The target was the addiction module toxin RelE from Gammaproteobacteria, possibly a single domain of it.

Target sequence: MRVISKKPIREFWERHPEGRPVLEEWFRKVSRLAAVSFPELRQVFRSADYVDGYTLFDVGGNKYRIATVIHYDRQRLYVREVMTHAEYDRNAWRRK

Starting nanobody (VHH), numbered sequentially along the chain: EVQLVESGGGVVQPGGSLRLSCVASRILVSDIIMAWYRQTPGNQRDWLATIVFDGDIEYADSVKGRFTVSRDNAKNTVYLQMNSLRPEDTALYYCRDEENDYWGQGTLVTVSS

Nothing was tested at the bench: all structures and effects on binding are a model's predictions.

The I33R/E99R mutant was less likely to bind, by the model, than the starting nanobody, which remained the template. I33 in CDR1 had rested against target V69 and Y78, while E99 in CDR3 had touched V69 and formed a salt bridge with target R80. The mutant could not be placed reliably. Two added positive charges probably suited this arginine-rich surface poorly, although their effects were not separated.

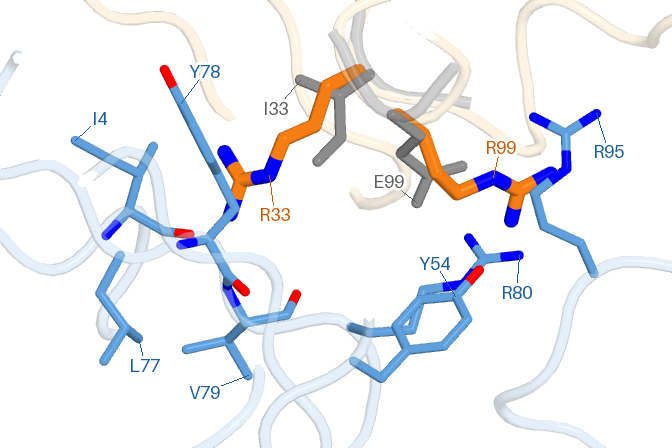
I33R/E99R laid onto the template's pose near target Y54, Y78 and R80, with old side chains in gray, new ones in orange and target residues in blue. Only one of the repeated predictions is pictured each time, with dashes for its possible hydrogen bonds; the text goes by what most predictions agree on, which may be fewer bonds.

I33L left the predicted likelihood of binding about the same and was not kept. Leucine met target V69 and Y78 as isoleucine had, suggesting that either aliphatic shape could cover this patch. A few contacts elsewhere, including the hydrogen bond from binder D56 to target S5, disappeared at little apparent cost.

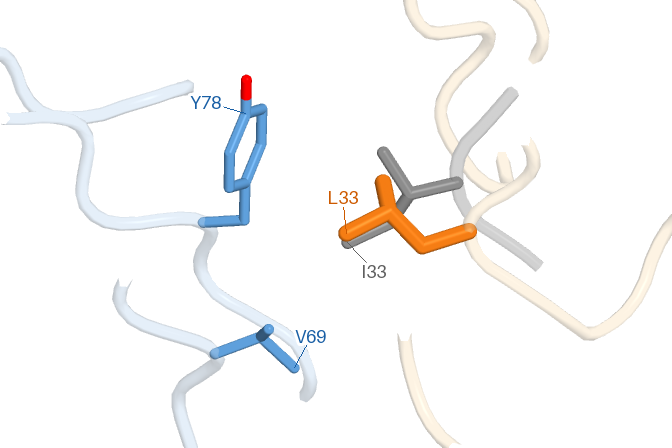
I33L beside target V69 and Y78.

With F53W/E98D, the model judged the nanobody more likely to bind, and this mutant became the template. In CDR2, F53 had lain against target R80, and the larger tryptophan reached V79 as well. In CDR3, D98 preserved the glutamate's salt bridge with target R74, along with its packing and backbone hydrogen bond to H71. Binder D56 lost its bond to target S5, and binder E58 its packing against R2 and I4. The gain could not be assigned to either mutation from this comparison.

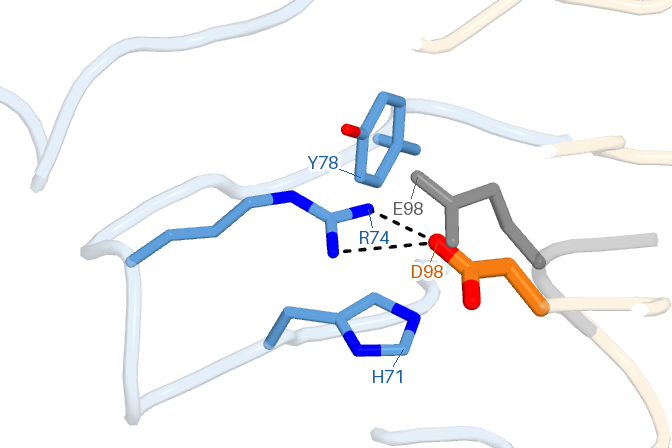
The E98D mutation with target H71, R74 and Y78.

The reversion D98E made binding less likely in the model and was discarded. No dependable binding geometry was found to replace the one in which D98 engaged target H71 and R74. The shorter acid therefore appeared to matter, at least alongside W53. Contacts alone did not explain why, since glutamate had made the same ones in the starting design.

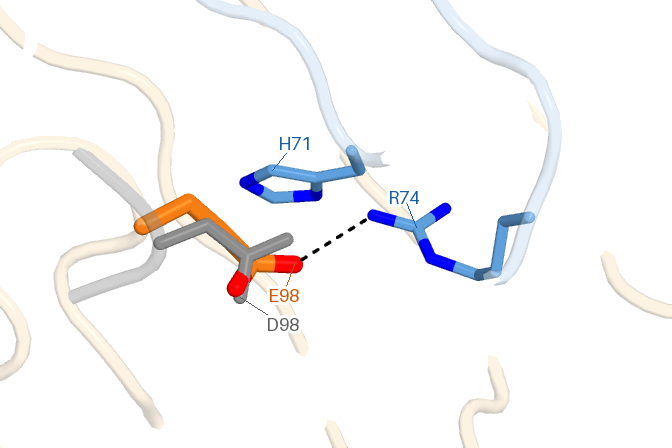
D98E near target H71 and R74.

E58F was far less likely to bind than the template, according to the model. E58 in CDR2 had formed salt bridges with target R2 and R76 and lain along R76. Phenylalanine could supply neither salt bridge, a plausible reason why the mutant's position on the target was uncertain.

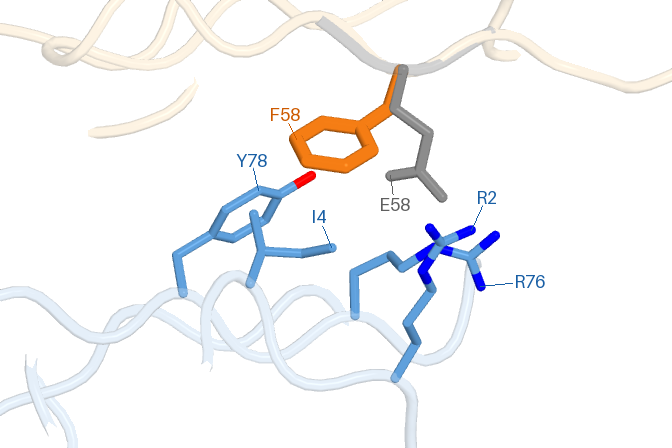
E58F laid onto the template's pose, with target R2, I4, R76 and Y78.

For T50G/D98S, the modelled likelihood of binding fell steeply. Glycine removed the CDR2 side chain that had touched target Y78, and serine removed the charge that had paired with target R74. No reliable complex emerged, and either loss or both could have been responsible.

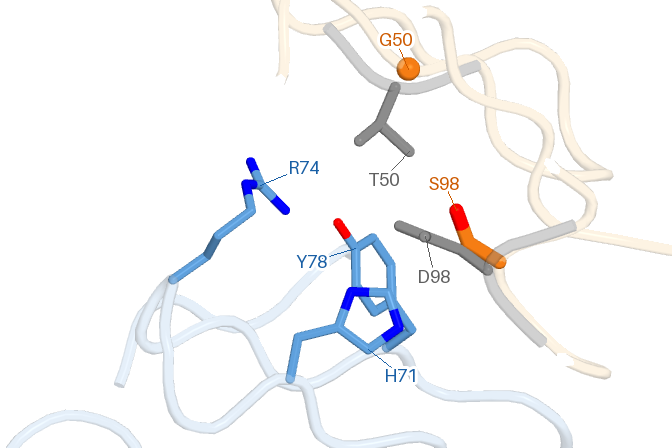
T50G/D98S with target H71, R74 and Y78.

The model rated E58D/D98L less likely to bind, and the template was unchanged. One mutation shortened the acid facing target R2 and R76, while the other put a nonpolar side chain where an acid had met target H71 and R74. The mutant lacked a trustworthy binding mode, so no new contacts could be read from it.

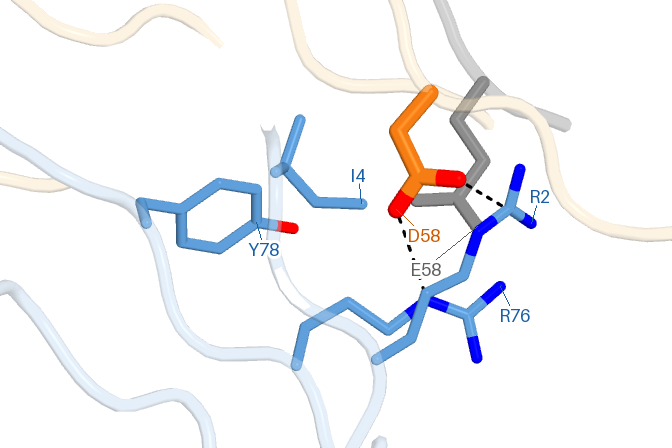
The E58D mutation of E58D/D98L, near target R2, I4, R76 and Y78.

E58D alone was far more likely to bind, by the model, and became the template. Aspartate retained both salt bridges and the packing against target R76, and added contacts with I4 and Y78, including a hydrogen bond to the tyrosine. Binder W47 now touched target R76, and binder W53 extended over V69 and Y78, although binder D31 and E99 lost their polar links to target R80. The shorter side chain may have let CDR2 settle more closely against the target's strands. The result also pointed to D98L as the liability in the preceding double mutant.

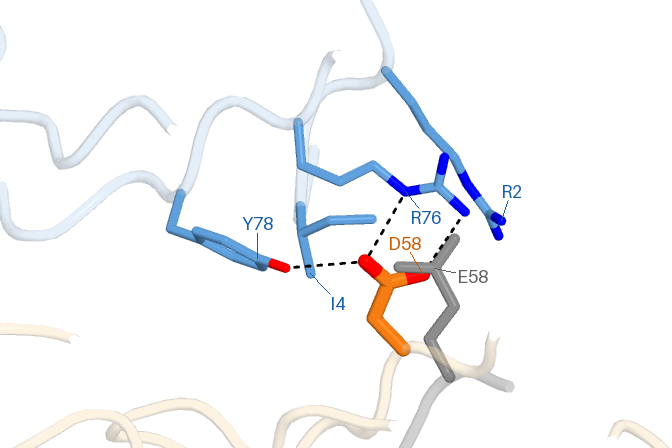
E58D among target R2, I4, R76 and Y78.

D58L left the nanobody much less likely to bind in the model's estimate. Leucine resembles aspartate in shape, but could neither pair with target R2 and R76 nor hydrogen-bond to Y78. The mutant was not docked with any confidence, suggesting that filling the space was insufficient.

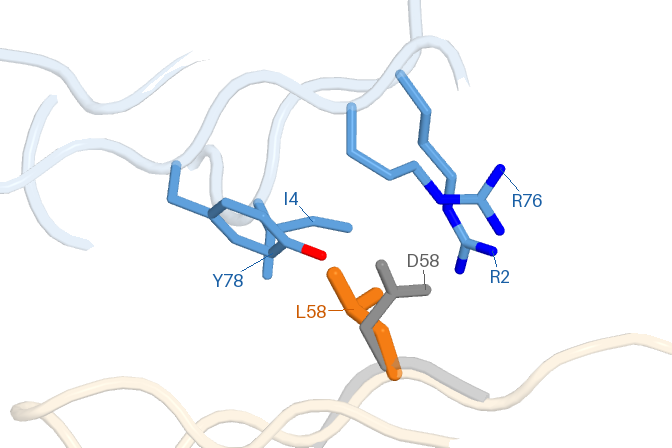
D58L laid onto the template's pose beside target R2, I4, R76 and Y78.

D58G produced a large drop in the predicted likelihood of binding. Removing the side chain gave up both the charge facing the target arginines and the packing against I4 and Y78, and the complex was poorly defined. The benefit of aspartate over glutamate was thus unlikely to have come from reduced bulk alone.

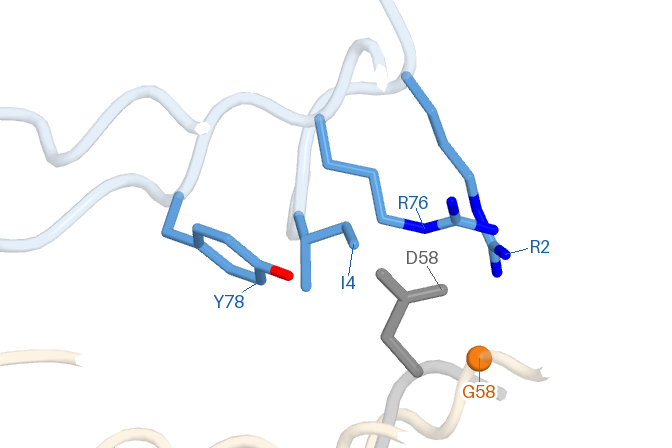
D58G with target R2, I4, R76 and Y78.

W53E/D54Y was predicted to be less likely to bind and was set aside. Binder W53 had covered target V69, Y78, V79 and R80, whereas glutamate reached only R80, with which it formed a salt bridge. Binder D54 had only grazed target K7, and its tyrosine replacement touched P8 and hydrogen-bonded to the backbone of I4, S5 and V79. Binder D31 and I33 also gained contacts with target R80, and binder T50 a hydrogen bond to Y78. These additions may not have made up for the lost aromatic cover, but the two mutations were not tested separately.

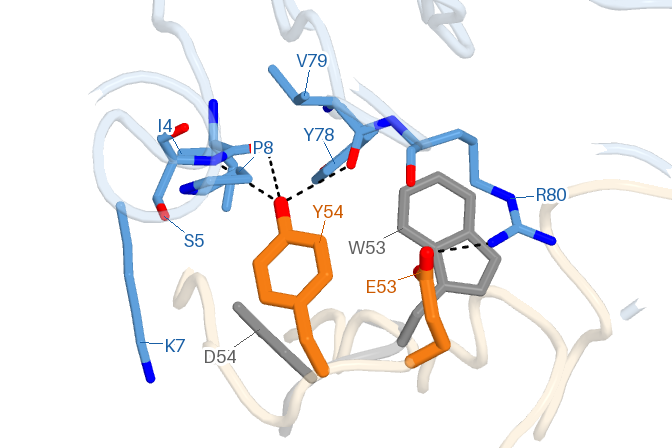
W53E/D54Y with target I4, S5, K7, P8, V79 and R80.

By the model, E99Q made the nanobody more likely to bind, and it was carried forward. In the template, E99 no longer paired with target R80, and instead packed against and hydrogen-bonded to target Y54. Glutamine kept both interactions and added contact with V69, while the backbone of binder D31 regained its hydrogen bond to R80. A neutral amide was probably easier to accommodate beside the nonpolar valine than an unpaired charge.

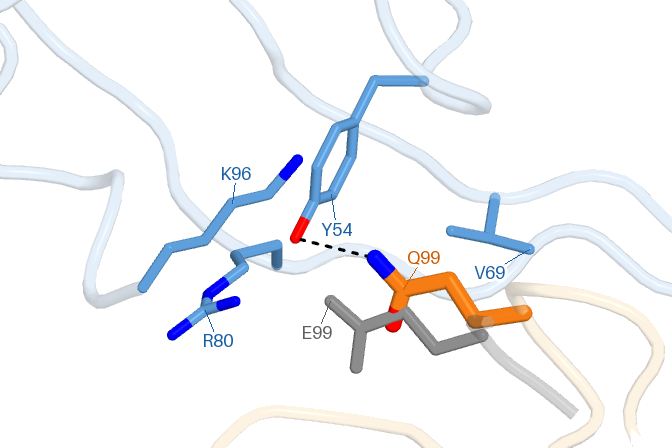
E99Q near target Y54, V69 and R80.

The T50I mutant was much less likely to bind, as modelled. In the current template, T50 touched target Y78 and hydrogen-bonded to R74. Isoleucine preserved only the tyrosine contact, and packing was also lost between binder W47 and target R76 and between binder D58 and target Y78. The position appeared to need threonine's hydroxyl, its smaller size, or both.

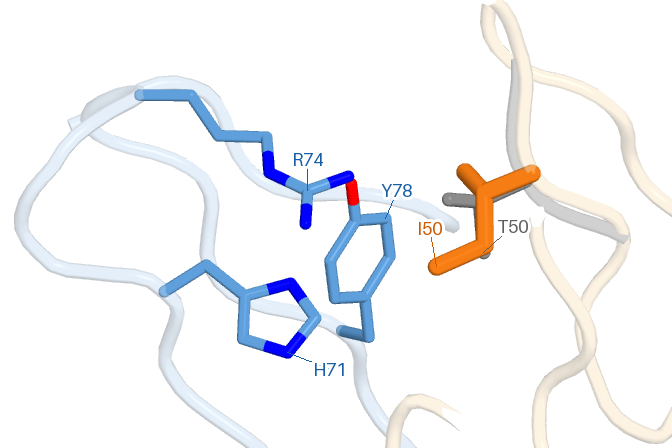
T50I beside target H71, R74 and Y78.

Q99W sharply lowered the modelled likelihood of binding. Tryptophan still touched target Y54 and V69, reached R80 and R95, and made a backbone hydrogen bond to R95. However, the hydrogen bond to target Y54 disappeared, as did the backbone bonds from binder D31 to target R80 and from binder D98 to target H71. The large ring may have gained its extra contacts by displacing the loops from more useful ones.

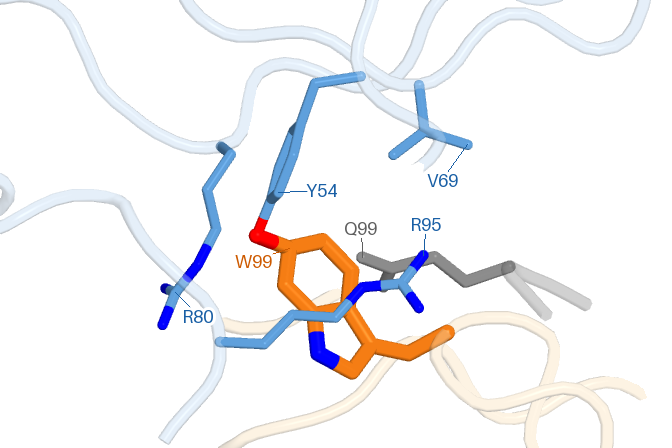
Q99W with target Y54, V69, R80 and R95.

D31F was about as likely to bind as the template, by the model, and was not adopted. This CDR1 position exchanged its backbone hydrogen bond to target R80 for packing against R95 and K96 at the target's C terminus. Either the two balanced out or neither contributed much.

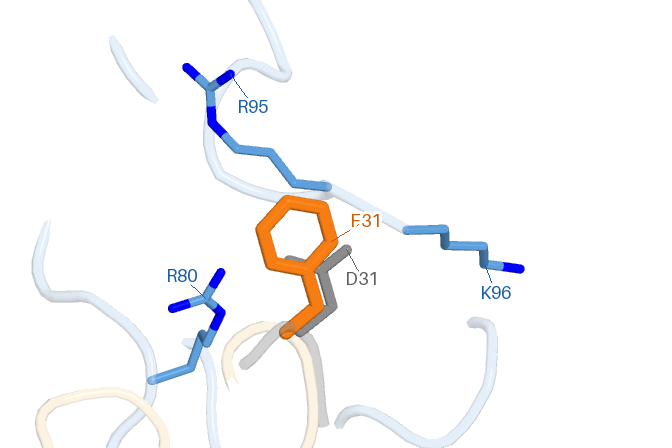
D31F near target R80, R95 and K96.

The model found W53Q far less likely to bind. Glutamine retained contact with target R80 but left V69, Y78 and V79, and the nanobody shifted on the target. In CDR3, D98 lost its backbone hydrogen bond to target H71, and Q99 its contact with V69. Together with W53E/D54Y, this suggested that the broad tryptophan ring helped hold the whole interface in position.

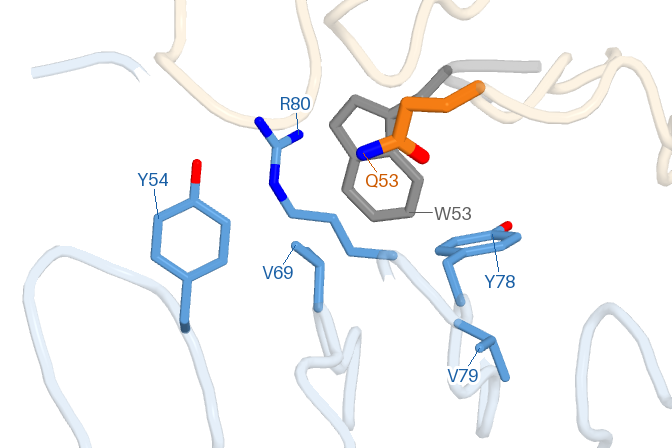
W53Q with target Y54, V69, Y78, V79 and R80.

With D58S, binding became far less likely in the model, and the template stood. D58 had been packing against target I4, R76 and Y78, with a salt bridge to R76 and a hydrogen bond to Y78. Serine was small and polar but uncharged, and gave no credible placement. As with phenylalanine, leucine and glycine, the missing carboxylate was the simplest explanation.

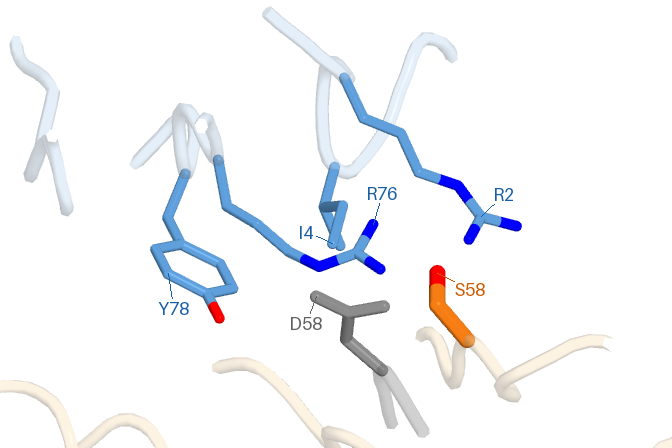
D58S near target R2, I4, R76 and Y78.

The best design overall was F53W/E58D/E98D/E99Q. It had a confidently predicted interface and was far more likely to bind, by the model, than the starting nanobody.

Final sequence: EVQLVESGGGVVQPGGSLRLSCVASRILVSDIIMAWYRQTPGNQRDWLATIVWDGDIDYADSVKGRFTVSRDNAKNTVYLQMNSLRPEDTALYYCRDDQNDYWGQGTLVTVSS

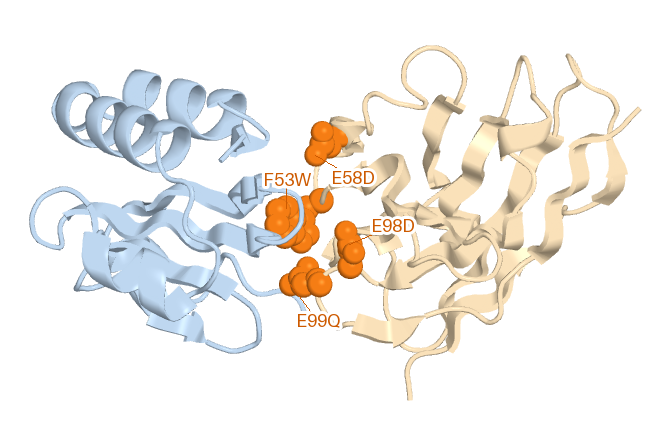
The final complex, with the target in pale blue, the binder in pale orange and side chains that differ from the start as orange spheres.

Against this target, the predictions favored short acids at two arginines and nonpolar cover over the neighboring strands. Binder position 58 called for aspartate, pairing with target R76 and hydrogen-bonding to Y78, and position 98 for aspartate beside target R74 and H71. Binder W53 covered target V69, Y78, V79 and R80, supported by isoleucine or leucine at position 33. Small or medium neutral polar side chains suited two other binder sites: threonine at 50, facing target R74 and Y78, and glutamine at 99, facing target Y54 and V69. Framework residues Y37 and W47 also met target R74 but were never varied, while position 31 tolerated an aromatic replacement.

The predictions argued against removing or lengthening either key aspartate, replacing W53 with a polar side chain, or putting isoleucine at 50 or tryptophan at 99. Adding arginines at 33 and 99 together was also disfavored. Extra contacts were not enough in themselves, and the favored designs preserved both arginine salt bridges and the aromatic cover.